The target was a bacterial Phage-Barnase-EndoU-ColicinE5/D-RelE like nuclease 3 domain-containing protein.

Target sequence: MAKVSDRYGNQIEITDERWNHIITGHPELKDFHEEVLETIKKGRRRQDTIDDKKYKYIKDFANLPLGYTHLVVVVKLIKNKFVLTAYGIER

Starting nanobody, numbered sequentially along its chain: EVQLVESGGGLVQAGGSLGLSCSASGLSVSSNGMGWYRQAPGKQREFVARISRKGRNYYADTVKGRFTISRDNAKNTVYLQMNSLKPEDTAVYYCSSGKGMYPGYWGQGTLVTVSS

In silico complex, binder last:
Amino acid sequence: MAKVSDRYGNQIEITDERWNHIITGHPELKDFHEEVLETIKKGRRRQDTIDDKKYKYIKDFANLPLGYTHLVVVVKLIKNKFVLTAYGIER
Amino acid sequence: EVQLVESGGGLVQAGGSLGLSCSASGLSVSSNGMGWYRQAPGKQREFVARISRKGRNYYADTVKGRFTISRDNAKNTVYLQMNSLKPEDTAVYYCSSGKGMYPGYWGQGTLVTVSS
Repeated sequence: MAKVSDRYGNQIEITDERWNHIITGHPELKDFHEEVLETIKKGRRRQDTIDDKKYKYIKDFANLPLGYTHLVVVVKLIKNKFVLTAYGIER
Repeated sequence: EVQLVESGGGLVQAGGSLGLSCSASGLSVSSNGMGWYRQAPGKQREFVARISRKGRNYYADTVKGRFTISRDNAKNTVYLQMNSLKPEDTAVYYCSSGKGMYPGYWGQGTLVTVSS
């Protein structure tokens, strides 16, 4: 279980179950738990256009695998605030 | 709705070759990074190969020199050519999109069995 605060005052949770789900779908991210937390902490936030409780945090990193340049962390901001998933993108 | 459908799996002898295909609908393989992953019985899913939006290829060390990822944008299809197959390559192979990697962006998988 990890918790991290974003710049907007939300305390956001990543459970061990959720982290295992993320790395099952994205095994290349298994060693990048800290970068996922940092993306929430310091990344730029955007609200989803369809689900207004869902937000994407995005941040660049120099050390990502497979040619990725940024991480995206998808968060649900409802009664409890938690990570849905995370993935790499290239810009 | 995104759908990825893998095909081409089967039984092959060690040293042999096999080509896998991934047909995509609901997304364009030219606008997204695409990848192949595999999962052997009792093991965690592992990365195999990726082709970036810009056409760069990336491979796991265990398959470099033996596997080739490619795509055909007109057919909206991604390929994995597997040469010099080893029993350790036995797994279910999954196609995946780099865009929004939620459980709905994986195919059903295709089984590859490499016999010694």

All structures here were computed rather than measured, so every effect on binding is a prediction.

## Step 1: S52T

S52T, in CDR2, ranked better than the starting design. The serine had only grazed the target's E90, while threonine also reached the target's L66. Its extra methyl group may have filled a little space beside that leucine without giving up the hydroxyl, though both contacts were light. This design became the reference.

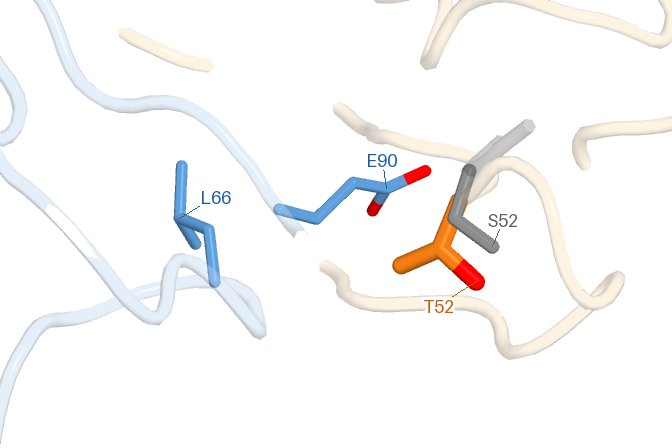
S52T beside the target's L66 and E90, with the old side chain gray, the new one orange and target residues blue. Here and below, any dashes link polar atoms that lie close in one sampled model; the text follows the consensus of the predictions, so the two can differ.

## Step 2: G33Y

G33Y, in CDR1, was expected to hurt binding badly. The glycine had lain just within reach of the target's E90, and with tyrosine there the nanobody could no longer be placed reliably. A light contact from glycine can mean that the backbone itself is close to the target, so there was probably no room for a ring. G33 stayed.

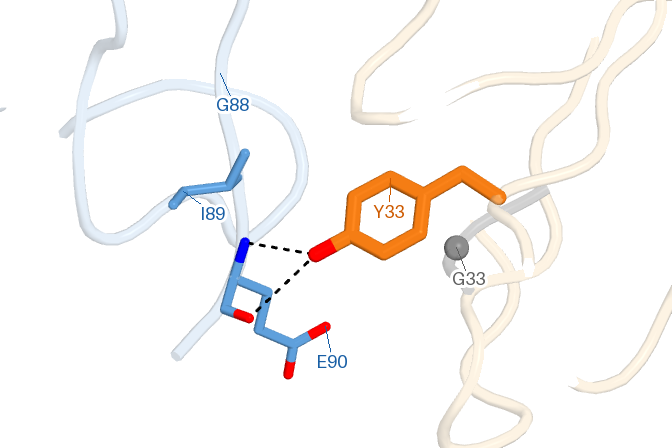
G33Y with the target's G88, I89 and E90.

## Step 3: G98D+G100D

With G98D+G100D in CDR3, the design ranked worse than the reference. D98 made a hydrogen bond to the target's Y68, but also brought a negative charge close to its E90. D100 brushed the target's I89, where glycine had brushed Y87. Elsewhere, the binder's Y102 gained a backbone hydrogen bond to that same Y87, and the binder's R53 lost a salt bridge to E90. Repulsion near the glutamate plausibly outweighed the new bonds, although the two edits could not be separated. Neither was kept.

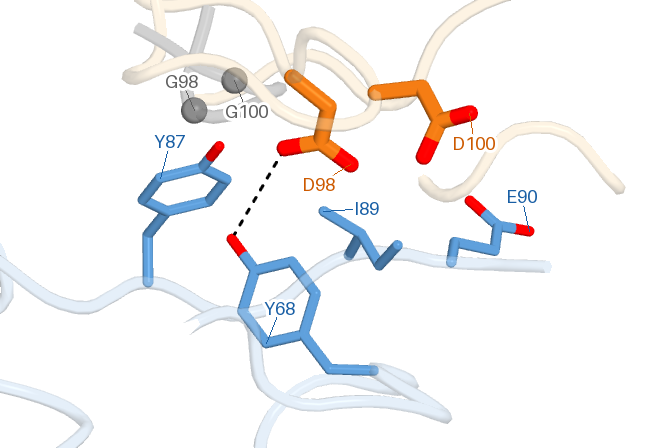
G98D+G100D among the target's Y68, Y87, I89 and E90.

## Step 4: G33I+T52S

G33I+T52S ranked far worse. No dependable binding mode emerged to replace the light contacts of G33 with the target's E90 and of T52 with its L66 and E90. Serine at 52 had been tolerated in the starting design, so suspicion fell on isoleucine, whose branched side chain may have crowded the same spot as tyrosine. The reference stood.

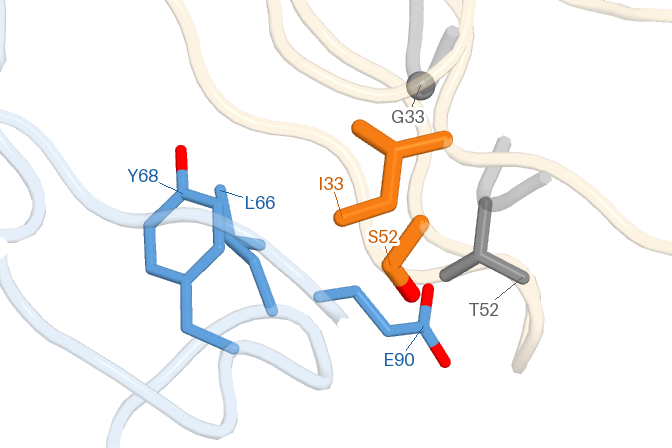
G33I+T52S near the target's L66, Y68 and E90.

## Step 5: G98T+G104P

The CDR3 pair G98T+G104P was expected to help. G104 had made no consistent contact, whereas proline rested against the target's H26 and Y87. T98 kept the glycine's faint contact with the target's G88 and added one with Y68, this time without a charge. The binder's M101 also settled against the target's K56, while its Y37 lost packing against the target's E28.

Proline suits aromatic neighbors, and replacing two glycines may also have stiffened the loop, but neither edit was tested alone. Both entered the reference.

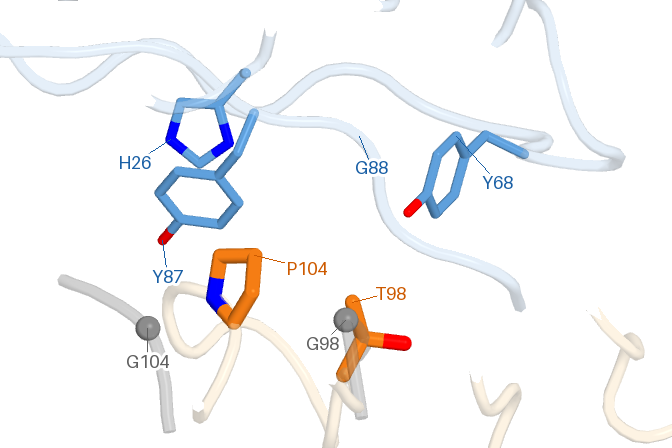
G98T+G104P with the target's H26, Y68, Y87 and G88, the old binder superimposed on the new pose.

## Step 6: G33K+P104Q

G33K+P104Q was expected to hurt severely, and the modeled complex became too uncertain to read. Lysine might have seemed a natural partner for the target's E90, but the result matched those of the other large side chains at 33, suggesting that space mattered more than charge. Glutamine also removed the proline that lay against the target's H26 and Y87, so either edit could have contributed. Both were dropped.

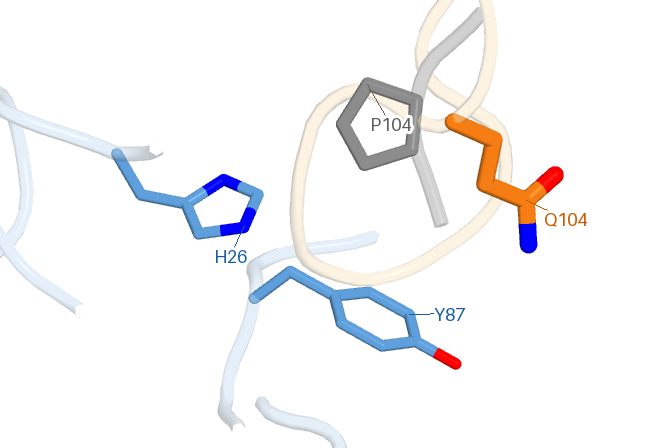
P104Q beside the target's H26 and Y87, with the variant superimposed on the earlier design's pose.

## Step 7: Y58L+T98V+P103F

Y58L+T98V+P103F ranked far below the reference. In CDR2, Y58 had covered the target's L66 and G67, and leucine held only L66. In CDR3, V98 leaned on the target's I89 instead of skimming Y68 and G88, and F103 added the target's T85 to the proline's contact with Y87.

The contacts did not explain so large a drop. Losing a flat ring over the target's glycine, or the proline's restraint on CDR3, may have mattered. None of the edits was kept.

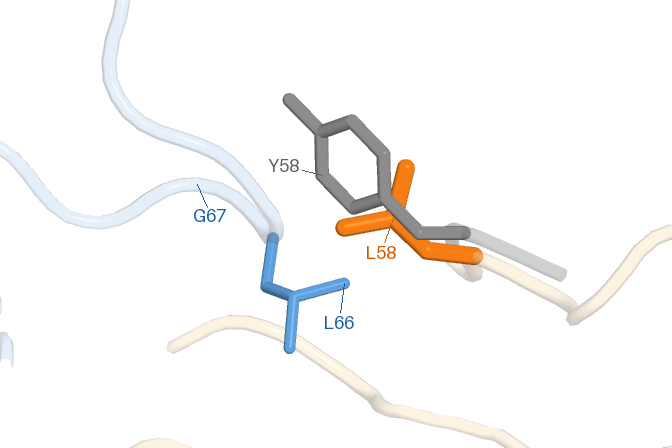
Y58L against the target's L66 and G67.

## Step 8: R50I+Y58F+P103L

The combination R50I+Y58F+P103L also ranked far worse, leaving no trustworthy pose. R50, in CDR2, had formed a salt bridge with the target's E90, donated a hydrogen bond to the backbone of L66, and lain against L66 and Y68. Isoleucine could supply neither polar interaction, which made it the leading suspect. However, the residues contacting the target's L66 and G67 (Y58) and Y87 (P103) changed too. The reference was unchanged.

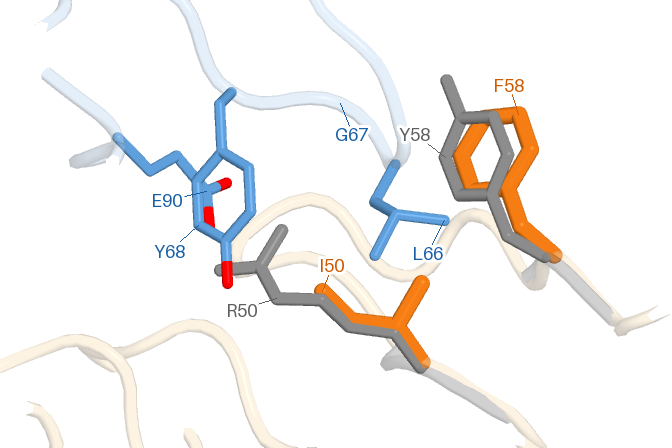
R50I+Y58F near the target's L66, G67, Y68 and E90, with the variant superimposed on the earlier design's pose.

## Step 9: R50L

On its own, R50L was expected to hurt greatly. The nanobody again had no well-defined position on the target, so replacing this arginine was enough to undo the modeled interface. Leucine offers a hydrophobic surface, but like isoleucine it can neither balance the charge of the target's E90 nor bond to the L66 backbone. The site appeared to need arginine's reach and polar tip together, and R50 was retained.

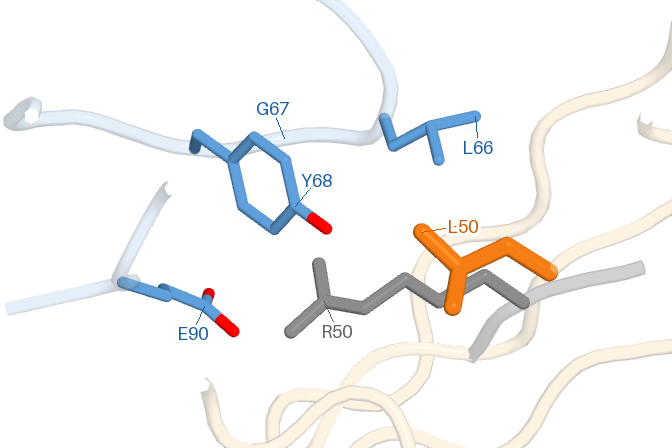
R50L with the target's L66, G67, Y68 and E90.

## Step 10: T52L+Y58S+P104M

T52L+Y58S+P104M ranked much worse and gave no credible complex. Leucine put more bulk where T52 had lightly met the target's L66, G67 and E90. Serine removed the ring over L66 and G67, and methionine replaced the rigid proline beside the target's H26 and Y87. Any of these could have been responsible, and all were discarded.

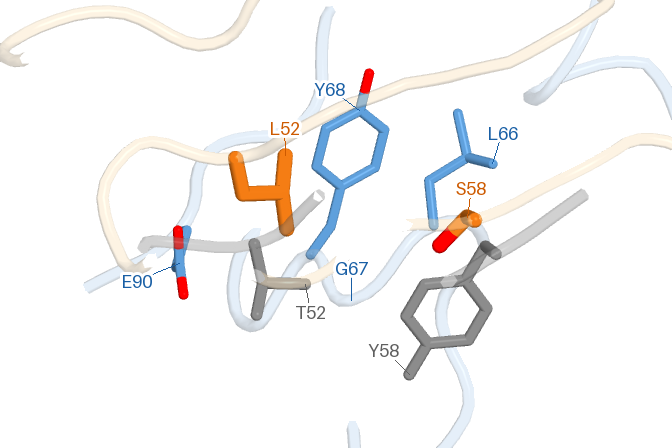
T52L+Y58S around the target's L66, G67, Y68 and E90.

## Step 11: S28T+S31N+P104G

For S28T+S31N+P104G, the ranking was worse than for the reference. The binder's CDR1 positions 28 and 31 made no lasting contact with the target before or after. Returning 104 to glycine, however, gave up the packing against the target's H26 and Y87. That was the likeliest cause and supported a role for proline in step 5, though indirect CDR1 effects could not be excluded. The reference remained as it was.

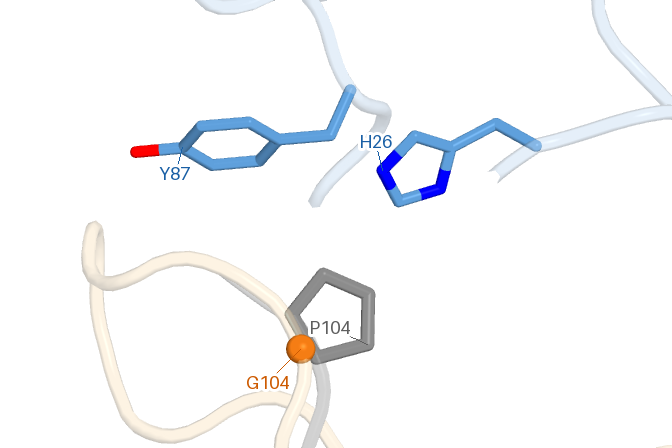
P104G next to the target's H26 and Y87.

## Step 12: S31T+K99N+M101D

S31T+K99N+M101D ranked better. Positions 31 and 99 had no stable target contact in either design. In CDR3, M101 had lain against the target's R46, K56 and I58, with backbone hydrogen bonds to K56 and Y87. Aspartate kept the bond to Y87, packed against I89, and formed salt bridges with the target's R46 and R91. The binder's Y37 also regained its packing against the target's E28.

A carboxylate suits a pair of arginines, so D101 probably drove the gain, although removing the positive charge of K99 may have helped too. All three edits were carried into the reference.

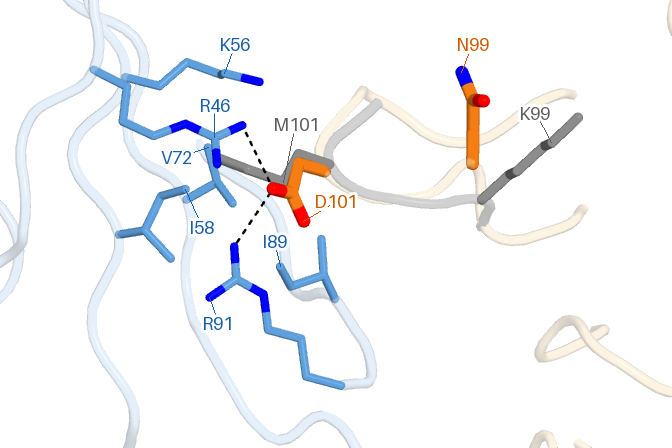
M101D+K99N with the target's R46, K56, I58, V72, I89 and R91.

## Step 13: Y58F+D101M+Y102R

Y58F+D101M+Y102R was expected to hurt. F58 covered the target's L66 and G67 as tyrosine had, and R102, like Y102, only skimmed the target's K56 and Y87. The clear change was at 101, where methionine recovered contact with the target's I58 and a backbone bond to K56 but surrendered the salt bridges to R46 and R91. This pointed again to the value of the aspartate, and the edits were not kept.

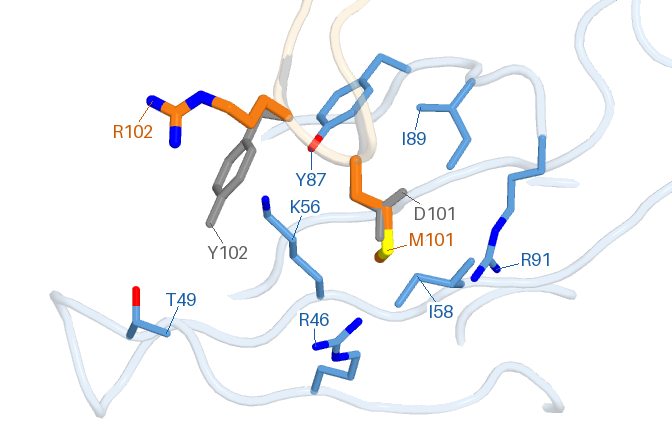
D101M+Y102R among the target's R46, K56, I58, Y87, I89 and R91.

## Step 14: G100K

The single CDR3 edit G100K ranked far worse. Glycine had just reached the target's I89, and lysine added glancing contacts with E90 and R91 but no salt bridge. The binder's D101 gained a backbone hydrogen bond to the target's K56, while G33 lost its backbone bond to E90.

A positive charge near the target's R91 may have been unfavorable. Since aspartate here had also been part of a poorer design, the loop may simply have needed glycine's small size or flexibility. G100 stayed.

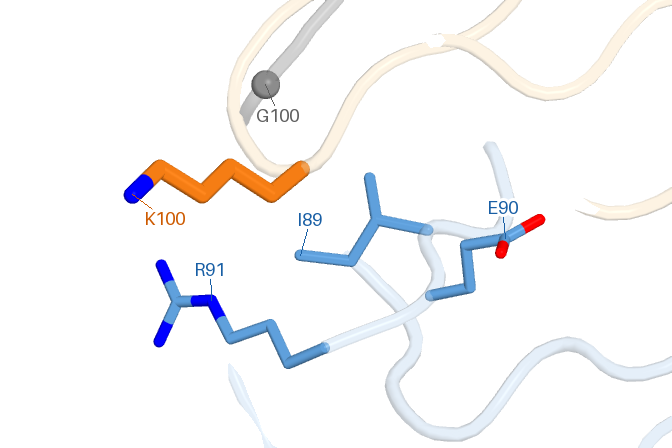
G100K beside the target's I89, E90 and R91.

## Step 15: D101E

D101E ranked worse despite conserving the charge. Glutamate kept the salt bridges to the target's R46 and R91 and the contacts with Y87 and I89, and added packing against I58 and a backbone bond to K56. The binder's R53 gained a hydrogen bond to the backbone of the target's R91, while G33 lost its bond to E90.

The contacts offered no clear reason for the decline. Perhaps the longer, more flexible side chain cost more to hold in place or shifted the loop. Aspartate was retained.

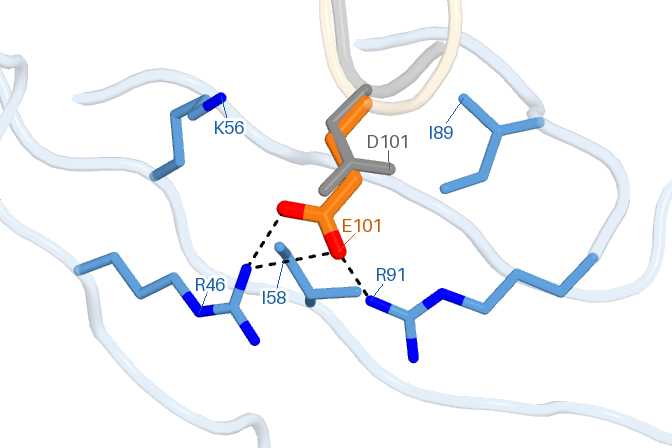
D101E with the target's R46, K56, I58, I89 and R91.

## Step 16: Y102K

Y102K ranked about the same as the reference. Lysine, like tyrosine, made only marginal contact with the target's K56 and Y87, which may explain the tolerance. The binder's R53 gained a salt bridge to the target's E90 and a hydrogen bond to the R91 backbone, while G33 lost its backbone bond to E90, with no evident net effect. The edit was not carried forward.

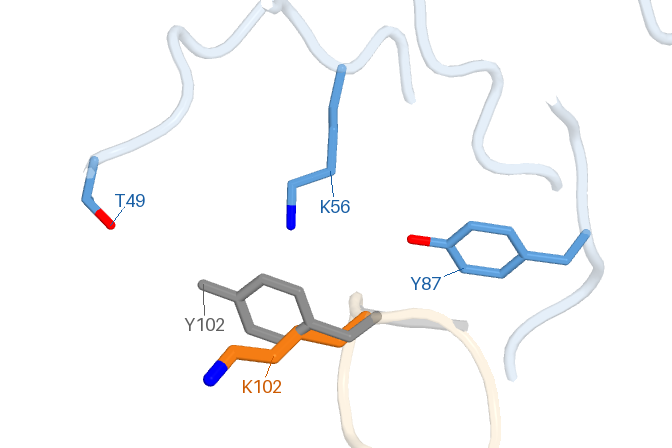
Y102K near the target's T49, K56 and Y87.

## The final design

The best design overall came from step 12 and carried S31T+S52T+G98T+K99N+M101D+G104P. It ranked far better than the starting nanobody, and its interface was predicted with confidence.

Final sequence: EVQLVESGGGLVQAGGSLGLSCSASGLSVSTNGMGWYRQAPGKQREFVARITRKGRNYYADTVKGRFTISRDNAKNTVYLQMNSLKPEDTAVYYCSSTNGDYPPYWGQGTLVTVSS

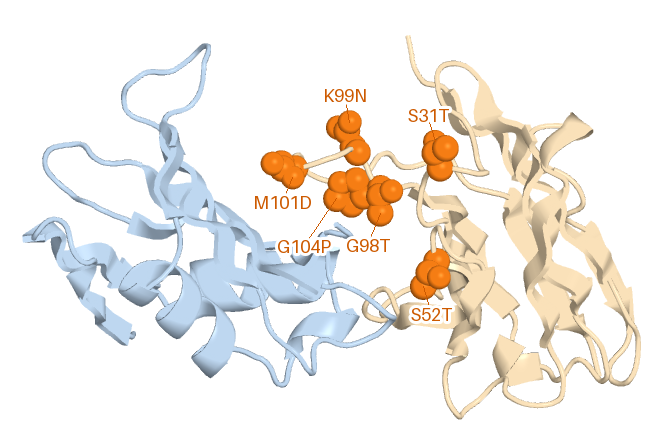
The whole final complex, with the target pale blue, the binder pale orange and the side chains that differ from the start shown as orange spheres.

## What this target wants from a binder

The predictions favored a binder organized around the target's E90 and its L66–Y68 loop. Arginine at binder position 50 tied these together, with backbone hydrogen bonds to E90 from G33 and R53. The binder's F47 and Y58 supplied aromatic surfaces against L66, and threonine was preferred to serine at 52. Framework Y37, never varied, lay against the target's helical P27 and E28 and hydrogen bonded to the latter.

In CDR3, the predictions favored a short acidic side chain at 101, facing the target's R46 and R91. The best design also had a small neutral threonine at 98 and prolines at 103 and 104 against the target's Y87 and H26, though these were only tested alongside other edits. Position 102 accepted either tyrosine or lysine.

The clearest things to avoid were bulk at the binder's G33, an aliphatic replacement for R50, lysine at 100 and lengthening D101 to glutamate. Less certainly, the predictions disfavored an acid at 98 near the target's E90, and losing the aromatic ring at 58 or either proline. Added contacts alone were a poor guide, since several designs gained them and still ranked worse.